Designing a minibinder against HypA

The target is hydrogenase maturation factor HypA from a Planctomycetales bacterium, a member of a family that helps deliver nickel to hydrogenases.

Target sequence: MHEYSLARALLNQVEQVFRREEAVGVRRVDVTIGQFSGVDPDLLRMAFEDLNQQSPFAAVELLIEKVDLEVRCDRCSTEFQVEQFRFVCPNCECGSVKVLRGEDMILERVVLEAI

The site consists mostly of loops, with a short stretch of strand, and mixes aromatic side chains with charged ones. A minibinder of 94 residues faces it with its third and fourth helices.

Starting binder: NERPLTPEERATIAESLEVLEELVEDPEFLREAREVAKKVEEALRRSGDIRAILEVMREIQRVGAKAEEPRVARAFFELGKLLNDALKEALARQ

Folding the sequences together gives this model.
């Protein structure tokens, strides 16, 4: 399942941080899921919890924030959130934009437990 | 006045179509999705045709709004990025 591969990669990153920082545990993992990332938050959570049963830090809270795609108009620099695939600038009706955030799934932070 | 697709453009279209063929169950929606992908390719080959690019971007909006699966929505988004890049280039050449 697509989300299982993502959850495995996420846990590998978390484990690397855990070991590098020599932590005693992982308290929370904060992830943002972009509107067009291709990631189902519920399936990701299910996959993460399933795979995490086999990890050294099984009592981890996974915090998922869903984020809209935010873009900037190339013509007038207006920043706006994209709704329903509408990439048209609300100010000047230009269709040329730069993606600022919300395109991908991002591991934002790993909140550790230290001695 | 047509240009060949770049390797990146070809790869993106092919990958997006693969996702659409795998995940879209409704035959009518799949037909529409295939047509959109074909229109994207045609618009990219017609280098500098701003009107054609904008028309296909509107088709992506219309058809992409039907996407219920996140990976299907992502596939339409990736097709839209190709057109957005082409639009930037066309506008820069004016």
């Amino acid at each position: 399942m697509h989300e299982y591969s993502l959850a495995r990669a996420l846990l590998n990153q978390v484990e690397q941080v855990f070991r590098r920082e020599e932590a005693v545990g992982v308290r929370r993992v904060d992830v943002t899921i972009g509107q067009f990332s291709g990631v189902d938050p519920d399936l990701l959570r299910m996959a993460f919890e399933d795979l995490n049963q086999q990890s050294p830090f099984a009592a981890v809270e996974l915090l998922i924030e869903k984020v809209d795609l935010e873009v900037r108009c190339d013509r007038c620099s207006t920043e706006f959130q994209v709704e329903q695939f509408r990439f048209v600038c609300p100010n000047c009706e230009c269709g040329s934009v730069k993606v600022l955030r919300g395109e991908d799934m991002i591991l934002e932070r790993v909140v550790l437990e230290a001695i | 006045n047509e240009r060949p697709l770049t390797p990146e453009e070809r790869a993106t279209i092919a990958e997006s179509l693969e996702v659409l063929e795998e995940l879209v169950e409704d035959p009518e929606f799949l037909r529409e999705a295939r047509e959109v992908a074909k229109k994207v390719e045609e618009a990219l080959r017609r280098s500098g045709d701003i009107r054609a690019i904008l028309e296909v971007m509107r088709e992506i909006q219309r058809v992409g709004a039907k996407a219920e699966e996140p990976r299907v929505a992502r596939a339409f988004f990736e097709l839209g990025k190709l057109l957005n890049d082409a639009l930037k280039e066309a506008l820069a050449r004016q």

All structures and outcomes here come from computation, and none has been measured in the laboratory. Each mutant is made from, and compared with, the incumbent, the best design so far.

1. What happens with G64Q/K81Q, which puts a glutamine on each of these helices? The pair is expected to hurt badly, and the starting design stays. Binder G64 only grazes target F85, while K81 forms a salt bridge with target E103. The mutant cannot be placed reliably, so any cause is an inference: crowding near F85, loss of the bridge, or both.

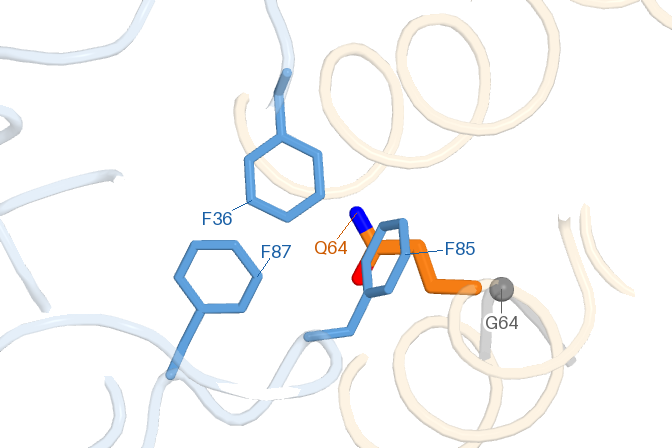
G64Q near target F36, F85 and F87, with the old side chain gray, the new one orange and target residues blue. The close-ups each come from a single predicted structure, whose polar contacts are dashed; only those that persist from model to model count as bonds in the text.

2. How does N84E, an amide exchanged for an acid on helix 4, fare? It too is expected to hurt greatly. Binder N84 rests against target V97 and hydrogen-bonds to its backbone, whereas the mutant has no dependable bound arrangement. A charged group may be costly to strip of water beside a valine.

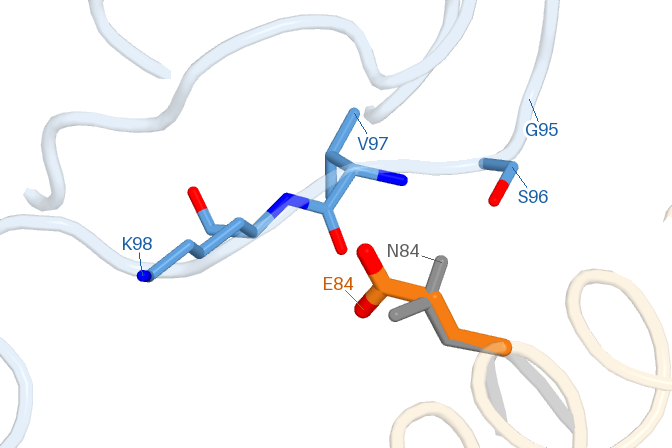
N84E beside target G95, S96, V97 and K98.

3. What about R74K/N84L, both on helix 4? This pair is expected to help, and it becomes the incumbent. Binder R74 hydrogen-bonds to the backbone of target F36 and E103 and forms salt bridges with E103 and D104; K74 simply lies against F36 and G38. Binder L84 gives up the asparagine's hydrogen bond but touches target F87 as well as V97. Elsewhere, binder M57 and I60 reach target F87 and F85 respectively, and binder K88 loses its bridge to target D74. Nonpolar contact seems to outweigh the polar losses, though this mutant alone cannot divide the credit.

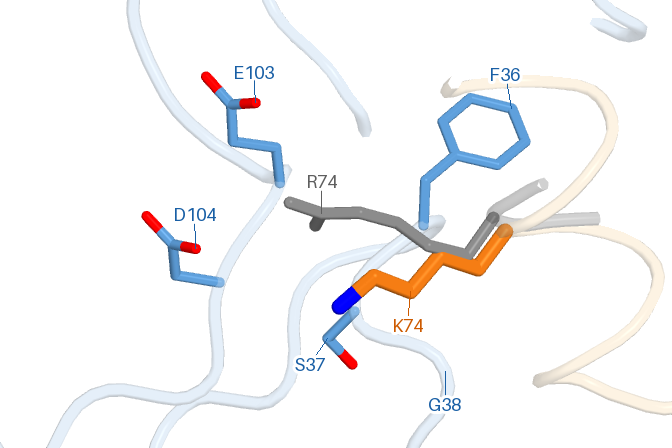
R74K with target F36, S37, G38, E103 and D104.

4. What if L84N restores the asparagine and leaves K74 in place? The reversal is expected to hurt, so leucine stays. The hydrogen bond to target V97 returns, but position 84 lets go of target F87, and binder M57, I60 and A73 lose contacts too. This isolates a benefit of the leucine, probably because it suits its nonpolar neighbors better than an amide does.

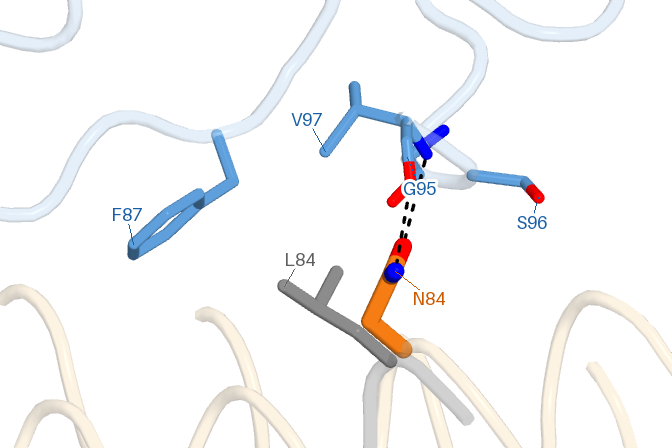
L84N among target F87, G95, S96 and V97.

5. What do two new charges, Q61E/A73K, bring? They are expected to help, and both are carried forward. On helix 3, E61 keeps the glutamine's contacts with target F85 and R86 and adds a salt bridge to R86. On helix 4, A73 sits against target F36, whereas K73 only brushes Q35, F36 and F85. Binder R71 and K74 lose touch with target H2 and F36 respectively. The new bridge is a plausible cause, but neither mutation is tested alone.

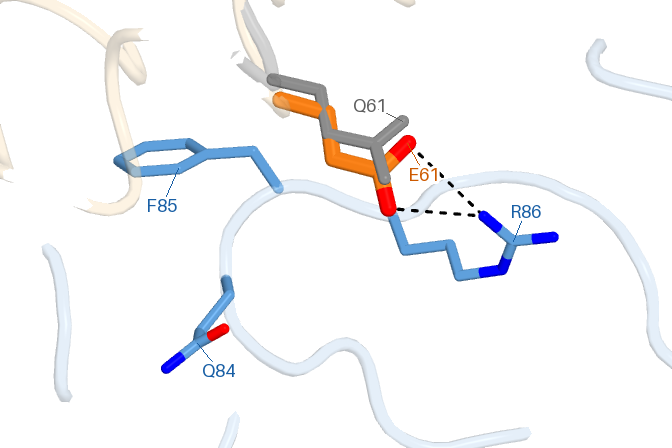
Q61E next to target Q84, F85 and R86.

6. Where does K74D/L87T lead? It is expected to hurt severely. In the incumbent, K74 meets target S37 and G38, and L87 meets target G95 and S96; the mutant finds no trustworthy placement. Aspartate may be repelled by the target's nearby acids, and threonine may cover its patch less well. Both also tend to favor a helix less than the residues they replace.

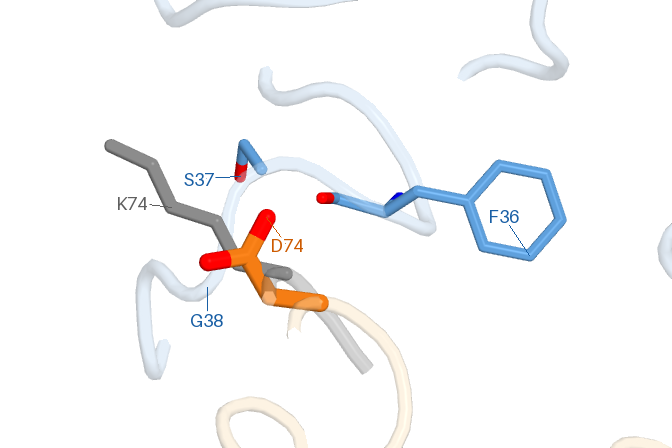
K74D with target F36, S37 and G38.

7. And an aromatic ring at that position, K74F alone? Again the mutation is expected to hurt a great deal. The lysine's contacts with target S37 and G38 give way to an uncertain complex. Perhaps this loop suits a flexible, positive side chain better than a rigid, neutral one.

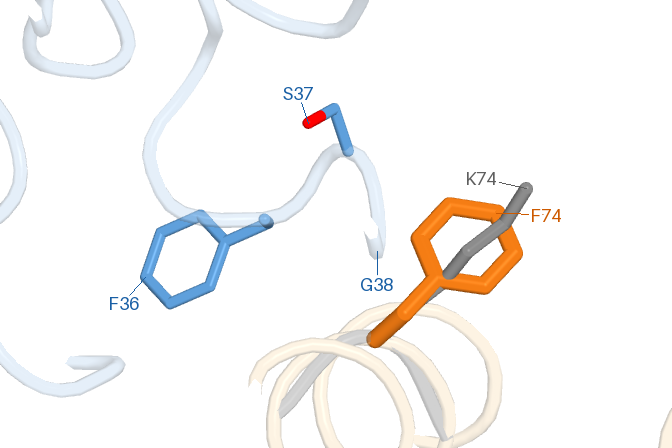
K74F alongside target F36, S37 and G38.

8. What follows when G80W replaces the smallest residue with the largest? It is expected to help, giving a new incumbent. G80, on helix 4, has no lasting contact, while W80 lies against target F87 and V97, apparently filling unused nonpolar space. The surroundings adjust: binder E61 trades contact with target R86 for F87, K73 settles against target F85, and L84 reaches target S96. Binder M57 and I60 lose their hold on the target's rings.

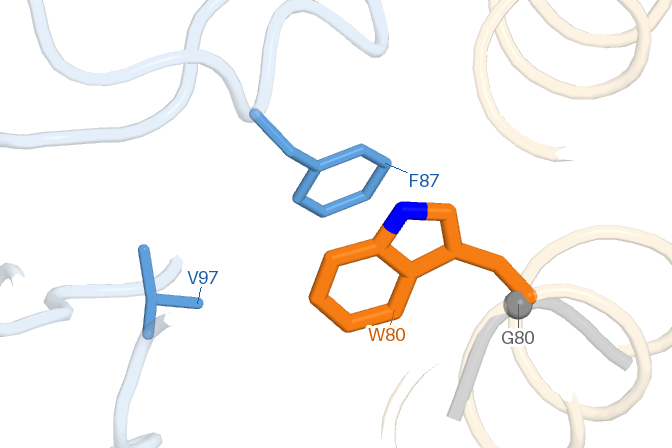
G80W with target F87 and V97.

9. How does F77V, about one helical turn earlier, compare? This mutation is expected to hurt. Binder F77 spans target F36, L69, F87 and E103, while valine reaches only F36 and F85. The short, branched side chain probably cannot fill the space that the ring occupies.

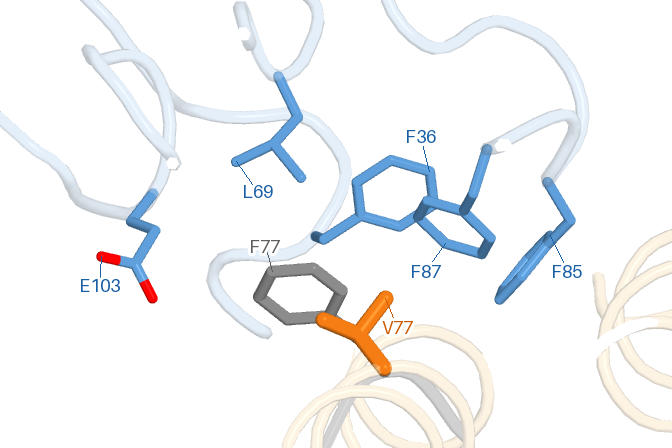
F77V amid target F36, L69, F85, F87 and E103.

10. What comes of A65F/F76Y, one mutation on each helix? Together they are expected to hurt badly. Binder A65 skims target Q84 and F85, and F76 leans on F85; neither replacement keeps a stable contact. The binder shifts, parting its E61 from target F85 and its L84 from target S96. Extra bulk near F85 may be responsible, from either the new ring or the new hydroxyl.

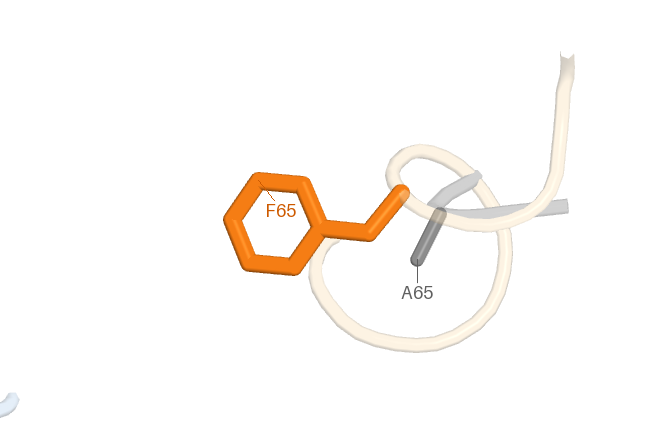
A65F on the binder, with no target residue near enough to draw.

11. Does R58K/L91V change anything? It is expected to make little difference, and the incumbent stays. Binder R58 touches target V88 and L91 just reaches target S96, while neither replacement holds a steady contact. These outlying contacts appear to contribute little.

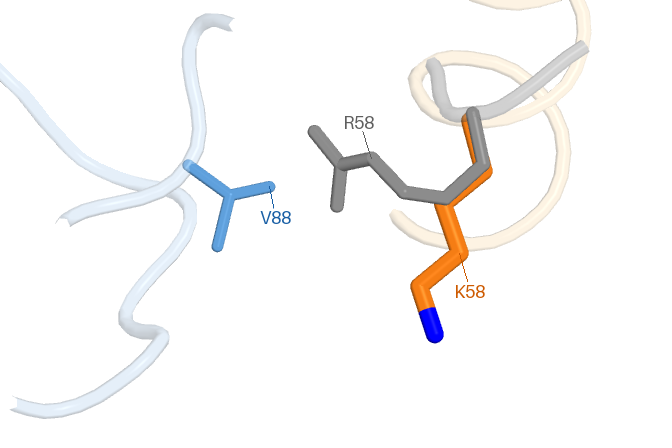
R58K near target V88.

12. What does trimming one carbon from helix 3, as I60V does, amount to? Predicted binding stays about level, and the mutation is not kept. Binder I60 by now only grazes target F85, so valine's lack of contact presumably costs little.

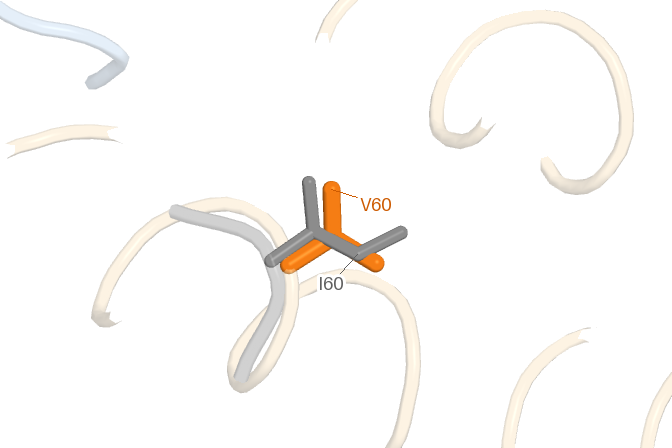
I60V on the binder, with no target residue within drawing range.

13. How does E61F/K73S turn out? The pair is expected to hurt heavily. Binder F61 touches target F85 and R86 where the glutamate touches F85 and F87. S73 keeps the lysine's contact with F85, and binder I60 regains that ring. These modest changes in contact do not explain so large a loss.

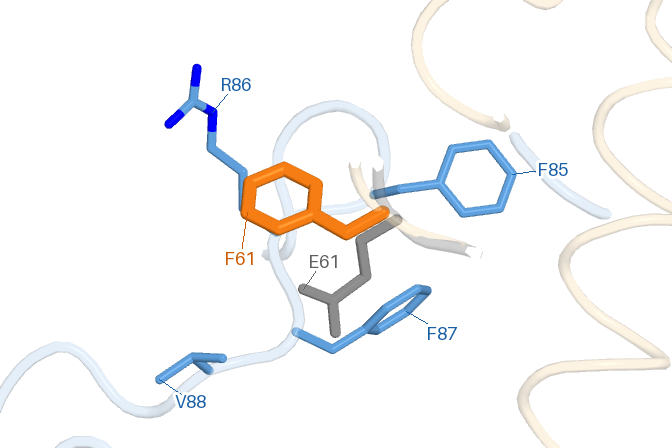
E61F with target F85, R86, F87 and V88.

14. What of two smaller nonpolar residues on helix 4, F76L/L84A? They are expected to hurt. Binder L76 still meets target F85, which F77 now touches too, but A84 loses the leucine's contact with target S96. A cost at 84 would agree with L84N, although losing the ring at 76 may also matter.

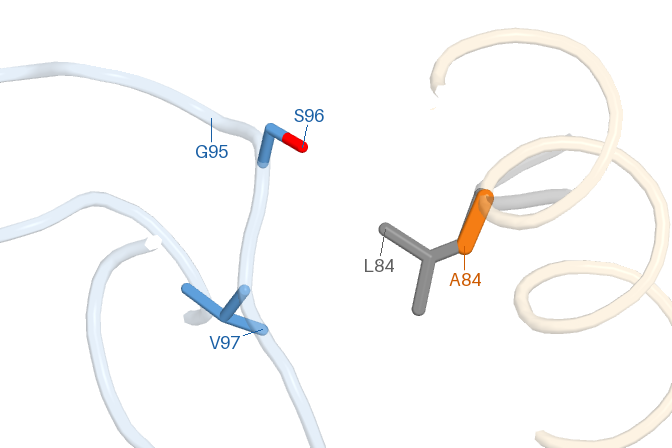
L84A beside target G95, S96 and V97.

15. What is the effect of E61K/F76Q? It is expected to hurt greatly. In the incumbent both positions touch target F85, and E61 also meets target F87; the mutant's position on the target is unresolved. Lysine may repel target R86, and glutamine is probably a poorer partner for F85 than another ring is.

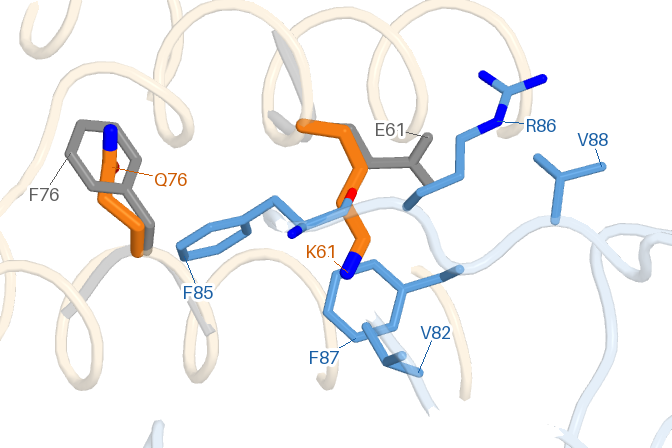
E61K/F76Q with target V82, F85, R86, F87 and V88.

16. What happens when K73L/K74F makes two adjacent lysines nonpolar? This is expected to hurt severely. Yet binder L73 adds target F36 to its contact with F85, F74 stays against target S37 and G38, and binder I60 and F77 gain F85. The contacts do not account for the result, but it echoes K74F alone. Removing positive charge near an acidic surface may be the cost.

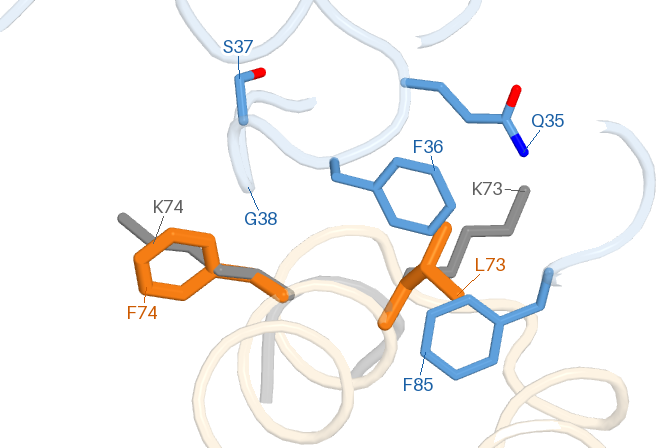
K73L/K74F with target Q35, F36, S37, G38 and F85.

17. Where does E61G/L91E leave the design? It is expected neither to help nor to hurt appreciably, so the incumbent stands. Binder G61 loses target F87 and keeps only a faint touch on F85. Binder E91 turns a glancing contact with target S96 into a hydrogen bond, while L84 loses S96. Either E61 is dispensable by now or the two mutations offset each other.

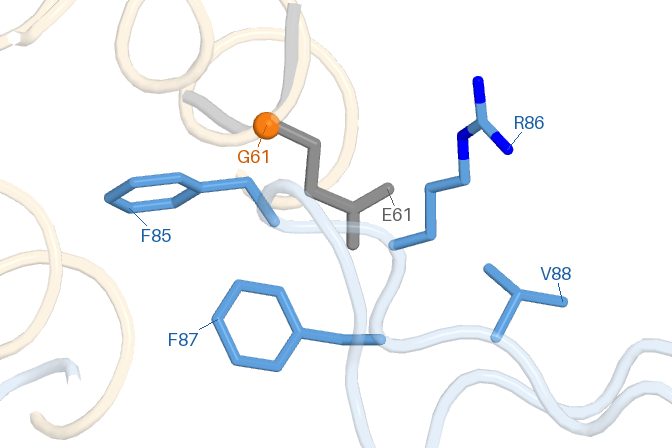
E61G near target F85, R86, F87 and V88.

The best design overall is mutant 8, which carries Q61E/A73K/R74K/G80W/N84L. It is predicted to bind far better than the starting design, and its interface is modelled with confidence.

Final binder: NERPLTPEERATIAESLEVLEELVEDPEFLREAREVAKKVEEALRRSGDIRAILEVMREIERVGAKAEEPRVKKAFFELWKLLLDALKEALARQ

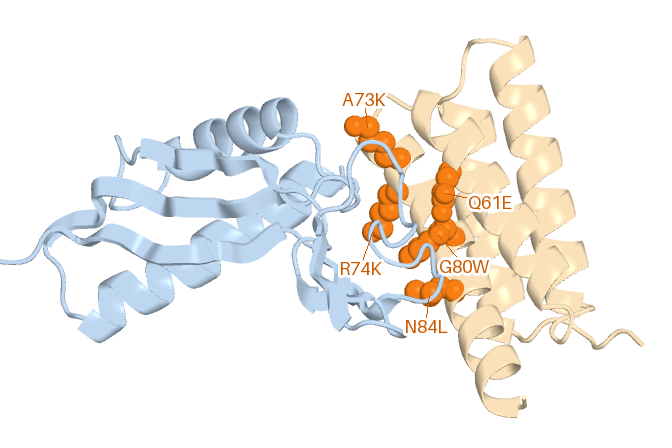
The final complex, with the target pale blue, the binder pale orange and side chains that differ from the start as orange spheres.

What, then, does this target want? The predictions favor large nonpolar side chains along binder helix 4: F76 against target F85, F77 across target F36, L69 and F87, W80 over target F87 and V97, and L84 beside target S96. Single mutations support the choices at 77, 80 and 84, while the case for F76 rests on paired changes. Around this core, the favored design keeps K74 at the target's S37 and G38 loop, K73 and E61 against target F85, and salt bridges from K81 to target E103 and from K88 to target D74.

The predictions disfavor phenylalanine at binder position 74, valine at 77, and asparagine or glutamate at 84. Less certainly, since the mutations come in pairs, they warn against added bulk at 64 and 65, an acid at 74, a ring or positive charge at 61, and removing the lysines at 73 and 81. Positions 58, 60 and 91 appear to tolerate conservative changes.